The binder covers a largely helical patch on a bacterial gamma-glutamylcyclotransferase AIG2-like domain-containing protein, where leucine, valine and alanine side chains lie among charged residues. All structures and binding outcomes here come from computational prediction, not laboratory measurement.

Target: MSVASDRVSSRAPCPSRTFSARCSRPSRPPDSSLPRAQSPRRRPRAATILFAYGTLMRGYGLHRLLASGAELLGPGRVRGTLLDLGDFPGLVDGAGRVLGEVYRLDDPELLAVLDRAEGYNFDRHRATVTLATGRRTRAWIYRYRGRRDRAVPIPDGDYRRAHPRPAAR

Starting design, a 74-residue minibinder: QSKESDFELLEKVYNKIQELEKKGYGFSKSIKYESILIAVLFEYYKNGGTPIPPDDVAFAEKLNKKLDEEIKKQ

The two are predicted to dock like this:
């Protein structure tokens, strides 16, 4: 079978209540000492922008994977409806607002591993994201396509408020 | 008997990665990201909360084989 990653159930990393001990220090800032335009302009690789609204965000279980190869650009929001699925949230189409974090990925291989980590119940889609500065950008977002029979809306679209980190202080 | 639990596999792969990192192995970027995912899975499942899904077991098995090949290249 060449399709090895189909999952009918959600595969979420640890709920926030499980691992609070590793929140005492933020990861080191990215090394930004490399200049981007010191020589004749090269054709840059297409930057990949990702909007994270759940377990990829800082303080949640999958964040280590994202932080290993991505740079936080800042807070942002996207249109949609945020669902509470128990161990993780899911974004679906809707007129609401979903809050989250915007990242730039420098390594396309990270995107492939993120697809594996999100699993079968999520599809990657392009969407317009509004940064906290008001600037708009196009980004990848993982949309939920699984069962909704037990899903509970998160009305303010804020997963961090609904499932705060134990050591968010 | 070889009735290894799925968690024993996950732990074995996690420990193998730790040993290679201590020896200063330079992983390809693909293996680097996969090794971080294994660490996340190990932390999640070590508390015995839920059974490990078959796809996570398959992922660990494939990564284990990749690591064995890297060791042979030393």
């Amino acid at each position: 079978m060449s399709v090895a990653s189909d999952r009918v159930s959600s595969r979420a990393p640890c709920p926030s209540r499980t691992f609070s001990a590793r929140c005492s220090r933020p990861s080191r800032p990215p090394d930004s000492s490399l200049p981007r335009a010191q020589s004749p302009r090269r054709r840059p690789r297409a930057a990949t922008i990702l909007f994270a609204y759940g377990t990829l965000m800082r303080g949640y279980g999958l964040h280590r994977l994202l932080a290993s190869g991505a740079e936080l650009l800042g807070p942002g929001r996207v249109r949609g409806t945020l669902l509470d699925l128990g161990d993780f949230p899911g974004l679906v189409d809707g007129a609401g607002r979903v809050l989250g974090e915007v990242y730039r990925l420098d390594d396309p291989e990270l995107l492939a591993v993120l697809d594996r980590a999100e699993g079968y119940n999520f599809d990657r889609h392009r969407a317009t994201v509004t940064l906290a500065t008001g600037r708009r950008t196009r980004a990848w977002i993982y949309r939920y396509r699984g069962r909704r029979d037990r899903a509970v809306p998160i009305p303010d679209g804020d997963y961090r408020r609904a499932h705060p980190r134990p050591a968010a202080r | 008997q070889s009735k290894e639990s799925d968690f024993e596999l996950l732990e074995k792969v996690y420990n193998k990665i730790q040993e290679l990192e201590k020896k200063g192995y330079g992983f390809s970027k693909s293996i680097k990201y996969e090794s971080i995912l294994i660490a996340v899975l190990f932390e999640y499942y070590k508390n015995g909360g839920t059974p490990i899904p078959p796809d996570d077991v398959a992922f660990a098995e494939k990564l284990n084989k990749k690591l064995d090949e890297e060791i042979k290249k030393q």

The binder's second helix lays Y33, I36 and L37 across this patch, while its third brings D55, D56 and F59 to target R116.

## Variant 1

Swap in K29H + K32N and the starting design becomes a much weaker binder in the prediction. Binder K29 forms a salt bridge with target D107, and K32 grazes target S68. The variant has no reliable pose, perhaps because shorter, largely uncharged side chains cannot replace that bridge.

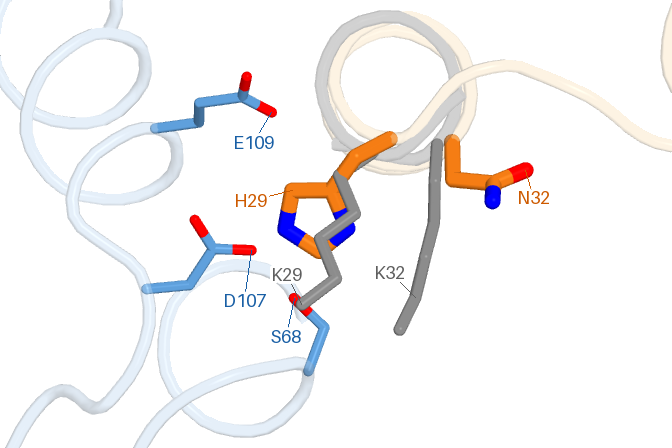
K29H + K32N on the earlier pose near S68, D107 and E109, with old side chains gray, new ones orange and target residues blue. Only one of the repeated predictions is pictured each time, with dashes for its possible hydrogen bonds; only those that persist from model to model count as bonds in the text.

## Variant 2

As for E43F + D56E, the binder is predicted to bind far worse. Binder E43 has no lasting contact, while D56 pairs with target R116. Glutamate keeps the charge at 56 but lengthens its reach. The model cannot place this variant confidently, and either mutation could be responsible.

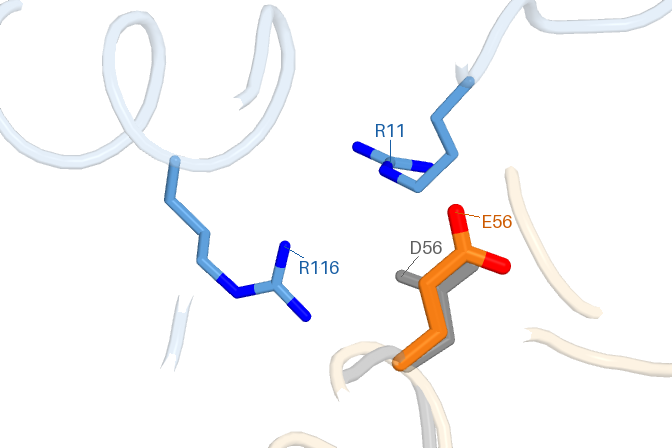
D56E on the earlier pose, with target R11 and R116.

## Variant 3

Applied to the starting design, L41M + D56L + F59Y disfavors predicted binding. Binder M41 newly brushes target L62 and A117, and Y59 still lies against target R116, but L56 loses the salt bridge. The binder shifts, gaining packing through L37 and V40 while Y33 leaves target S68. The lost charge pair may outweigh the gains.

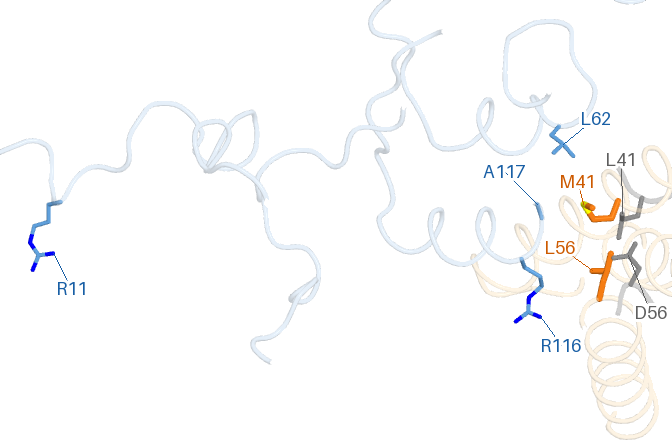
D56L and L41M, with target L62, R116 and A117.

## Variant 4

With K32E + E43K + F59H, the modelled binder appears to hold the target far less tightly. Two charges are reversed, and a smaller, polar ring replaces the phenylalanine against target R116. No dependable pose emerges. Repulsion between binder K43 and nearby target R64 is one possible cause.

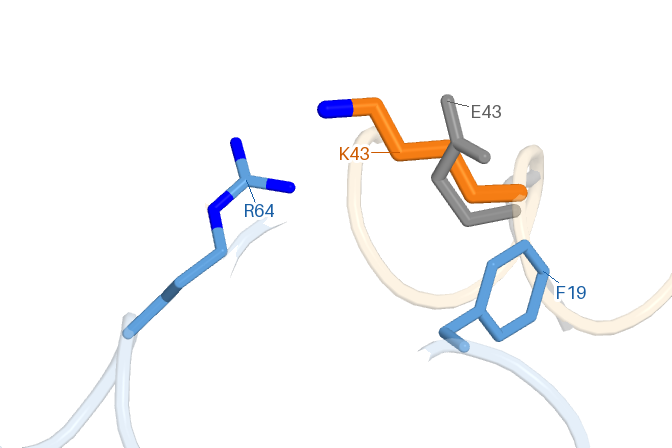
E43K on the earlier pose, with target F19 and R64.

## Variant 5

Swap in V40L + Y44V + F59M and a much weaker binder is predicted. Before mutation, binder V40 skims target G61 and L62, Y44 rests on target P15, and F59 on target R116. Removing both aromatic rings may cost packing, but the new pose is too uncertain to tell.

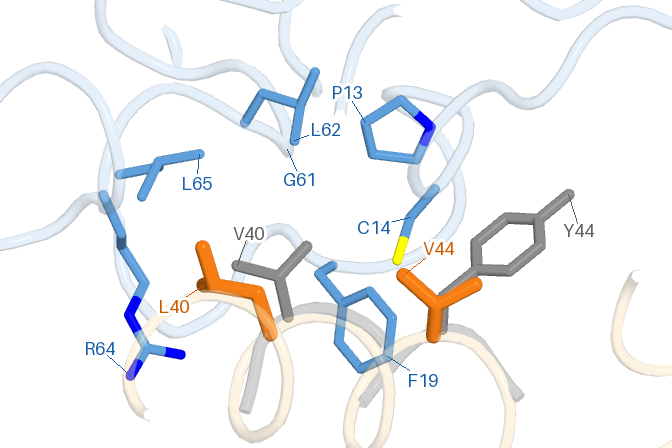
Y44V and V40L on the earlier pose, with target F19, G61, L62, R64 and L65.

## Variant 6

As for I36L + F59W, computed binding is worse. Binder I36 sits against target R64 and L65, and F59 against target R116. Both replacements stay hydrophobic, yet the binder finds no convincing placement, which suggests that shape matters at one or both sites.

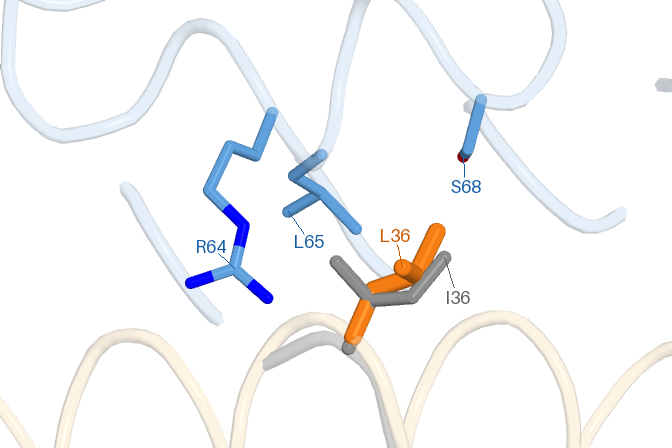
I36L on the earlier pose, with target R64, L65 and S68.

## Variant 7

Applied to the starting design, K29I + Y44I strongly disfavors modelled binding, and the pose becomes unreliable. Isoleucine cannot reproduce the salt bridge from binder K29 to target D107, and it offers target P15 less surface than Y44 does. Either change could matter.

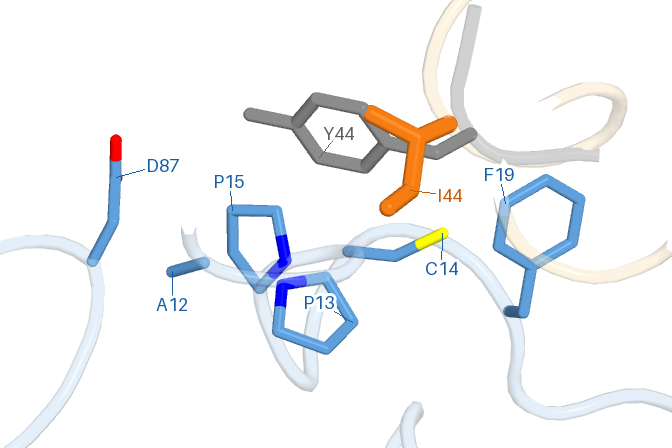
Y44I on the earlier pose, with target P15, F19 and D87.

## Variant 8

With S30E + L37K + F59M, the binder appears much less tightly bound in the prediction. Binder S30 has a backbone hydrogen bond with target E109, L37 covers target V113 and A117, and F59 meets target R116. The variant's placement is uncertain, but an acid beside glutamate and a charge on a nonpolar patch are both plausible liabilities.

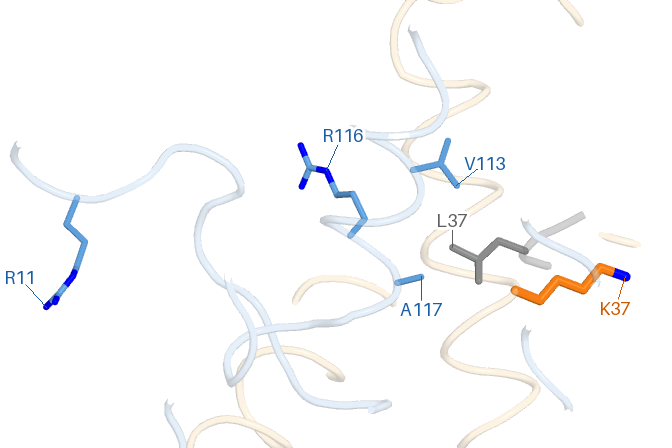
L37K, with target V113, R116 and A117.

## Variant 9

Swap in Y44D + K46E + F59Q and predicted binding weakens. Binder D44 loses the contact with target P15, position 46 stays off the interface, and Q59 still leans on target R116. In the shifted pose, binder L37 reaches target F19 and E43 pairs with target R64, apparently too little compensation for two lost rings.

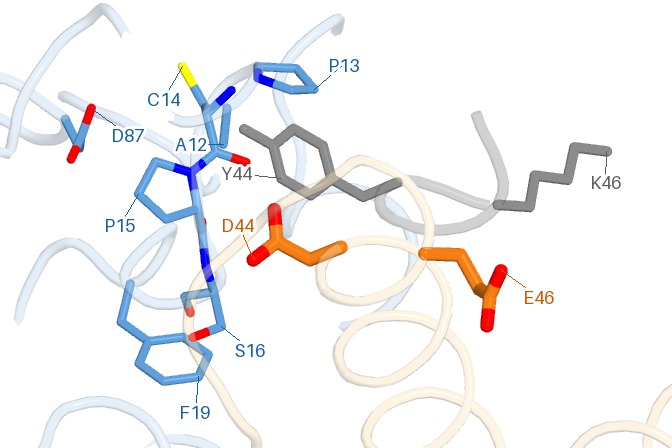
Y44D and K46E, with target P15, F19 and D87.

## Variant 10

As for V40I + N47E + G48K, the binder is predicted to bind far better, and this becomes the best design so far. Where binder V40 only skims the surface, I40 nestles against target L62, R64 and L65. The pose shifts, extending binder L37 to target L65 and R116 and pairing E43 with target R64.

Positions 47 and 48 make no persistent contact before or after. Isoleucine's extra carbon may fill the interface better, and replacing glycine may steady the helix end, but their contributions are not separated.

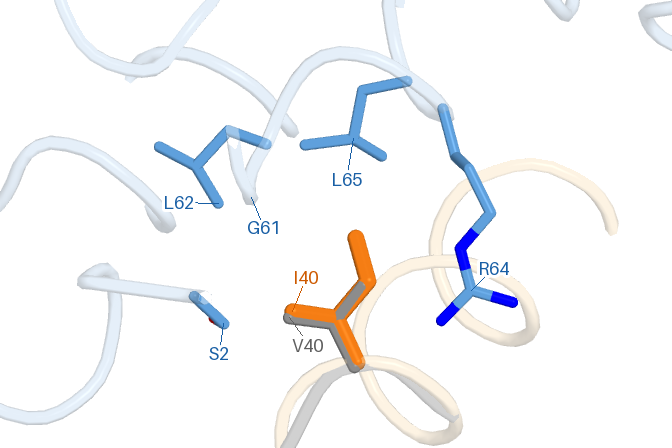
V40I, with the old binder laid onto the new pose, beside target L62, R64 and L65.

## Variant 11

Applied to the best design so far, G26F + K66H disfavors computed binding. Binder position 26 lies in a loop and 66 in the third helix, and neither engages the target before or after. The pose moves, but the contacts do not explain the decline.

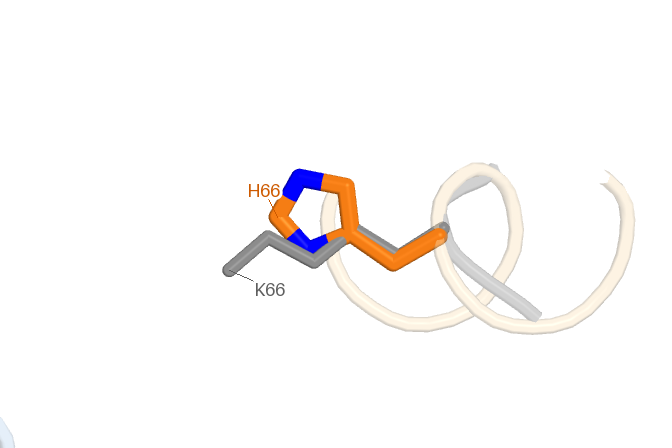
K66H, with the old binder laid onto the new pose and no target residue close enough to draw.

## Variant 12

With K16L + S30T, the modelled binder appears to grip the target more tightly, and both mutations are carried forward. Binder position 16, in the first helix, stays clear of the target. T30 only grazes target E109, as S30 does by this stage. The pose shifts, with no contact change that accounts for the gain.

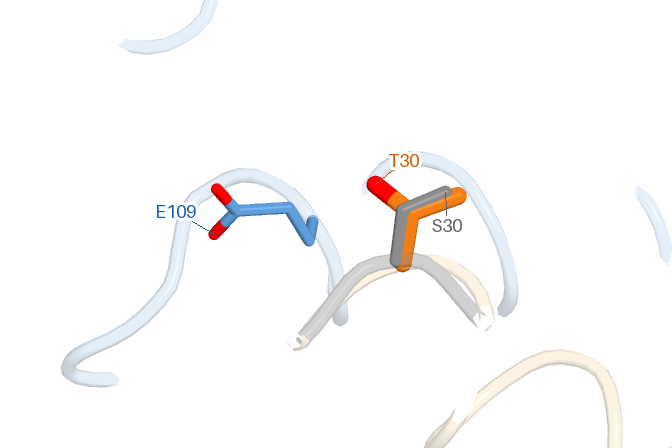
S30T, with the old binder laid onto the new pose, beside target E109.

## Variant 13

Swap F59Y + K73A into the new best design so far and the prediction is a much weaker binder. Binder Y59 keeps the contact with target R116, but the pose moves and K29 loses its packing against target E109. Position 73 stays off the interface, so the added hydroxyl is the likelier cause.

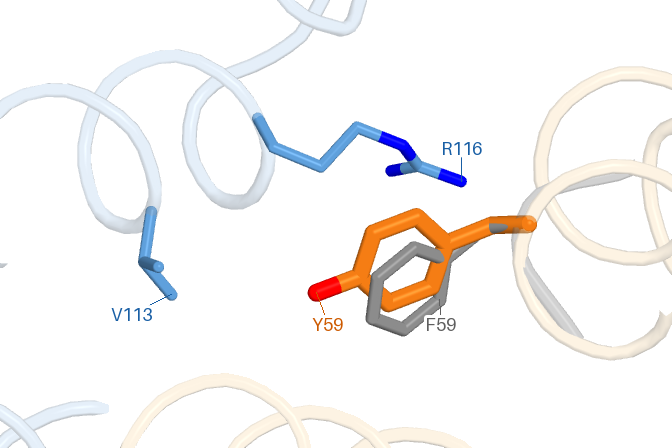
F59Y, with the old binder laid onto the new pose, beside target V113 and R116.

## Variant 14

As for F7Y + A39G + K62S, modelled binding is far worse, with no trustworthy pose. Of these binder residues, only A39 touches the target, lightly at R64. Glycine and serine favor helices less than the residues they replace, so the damage may be to the fold.

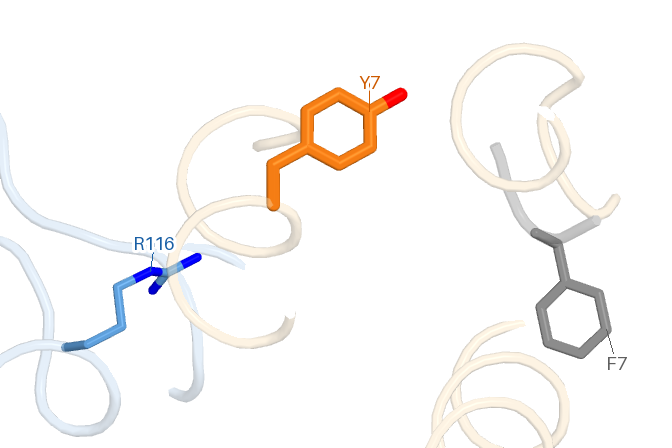
F7Y on the earlier pose, with target R116.

## Variant 15

Applied to the best design so far, P54E + F59Y strongly disfavors predicted binding. Binder position 54 remains out of contact, and Y59 stays on target R116. The shifted second helix loses packing between K29 and target E109, Y33 and target S68, and I40 and target L65, suggesting a poorer fit along its length.

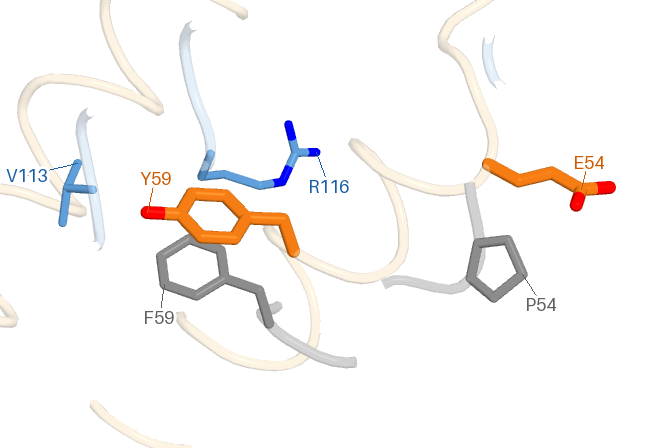
F59Y and P54E, with target V113 and R116.

## Variant 16

With E34Q + F59Y + L63T, the binder appears far less tightly bound in the model. Binder Q34 brushes target V113 as E34 does, Y59 meets target R116, and position 63 stays off the interface. The pose shifts, but these contacts leave the loss unexplained. Tyrosine at 59 is again a suspect.

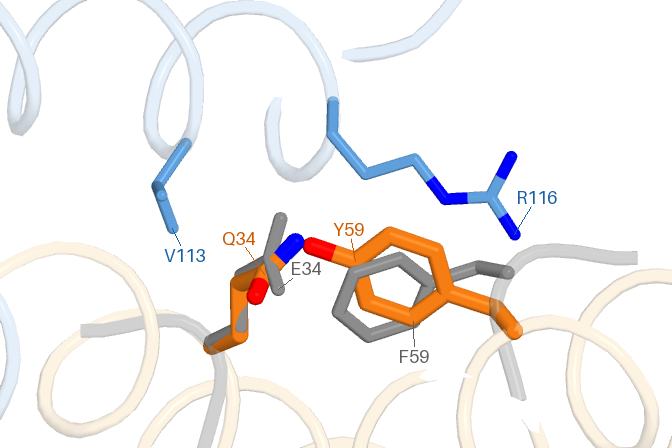
F59Y and E34Q, with target V113 and R116.

## Variant 17

Swap in D56L + F59Y and a much weaker binder is expected, with no dependable pose. The mutations remove the binder's acidic partner for target R116 and alter the ring beside it. The same pair also features in the weaker variant 3, consistent with R116 preferring aspartate and phenylalanine.

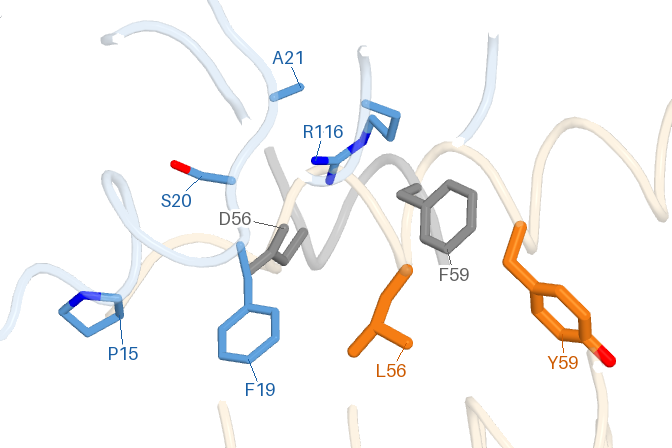
D56L + F59Y on the earlier pose, with target F19 and R116.

## What the predictions favor

The best design overall is variant 12, carrying K16L + S30T + V40I + N47E + G48K. It has a confidently modelled interface and is predicted to bind far better than the start.

Final design: QSKESDFELLEKVYNLIQELEKKGYGFSKTIKYESILIAILFEYYKEKGTPIPPDDVAFAEKLNKKLDEEIKKQ

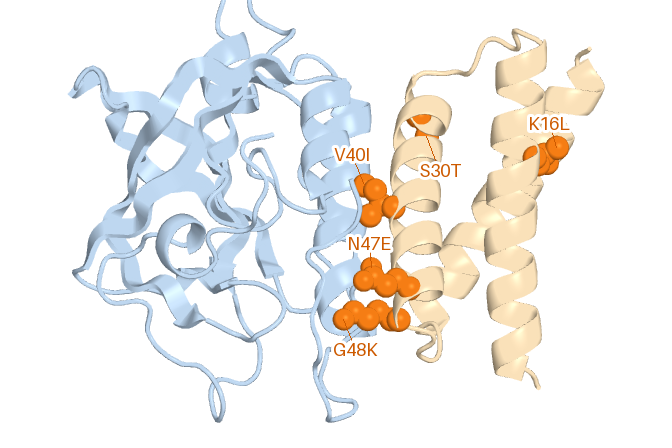
The final complex, with the target pale blue, the binder pale orange and side chains that differ from the start as orange spheres.

The predictions favor a hydrophobic stripe on the binder's second helix. Aromatic Y33 spans target S68, G69, E109, L110 and V113 and hydrogen-bonds to target D107. Binder I36 lies against target R64 and L65, L37 covers target L65, V113, R116 and A117, and isoleucine at 40 fits against target L62 and L65.

Around that stripe, the predictions favor complementary charges: binder K29 for target D107, E43 for target R64, and D56 for target R116. Binder K32 hydrogen-bonds to the backbone of target S68, while target R116 also has a backbone hydrogen bond with binder D55 and packs against F59.

The changes to avoid appear to be removing these charge pairs, putting a charge at 37 or glycine at 39, and replacing F59, even with tyrosine. Every variant altered at 59 is predicted to bind worse, though each also carries other mutations, so preferences at single positions remain inferences.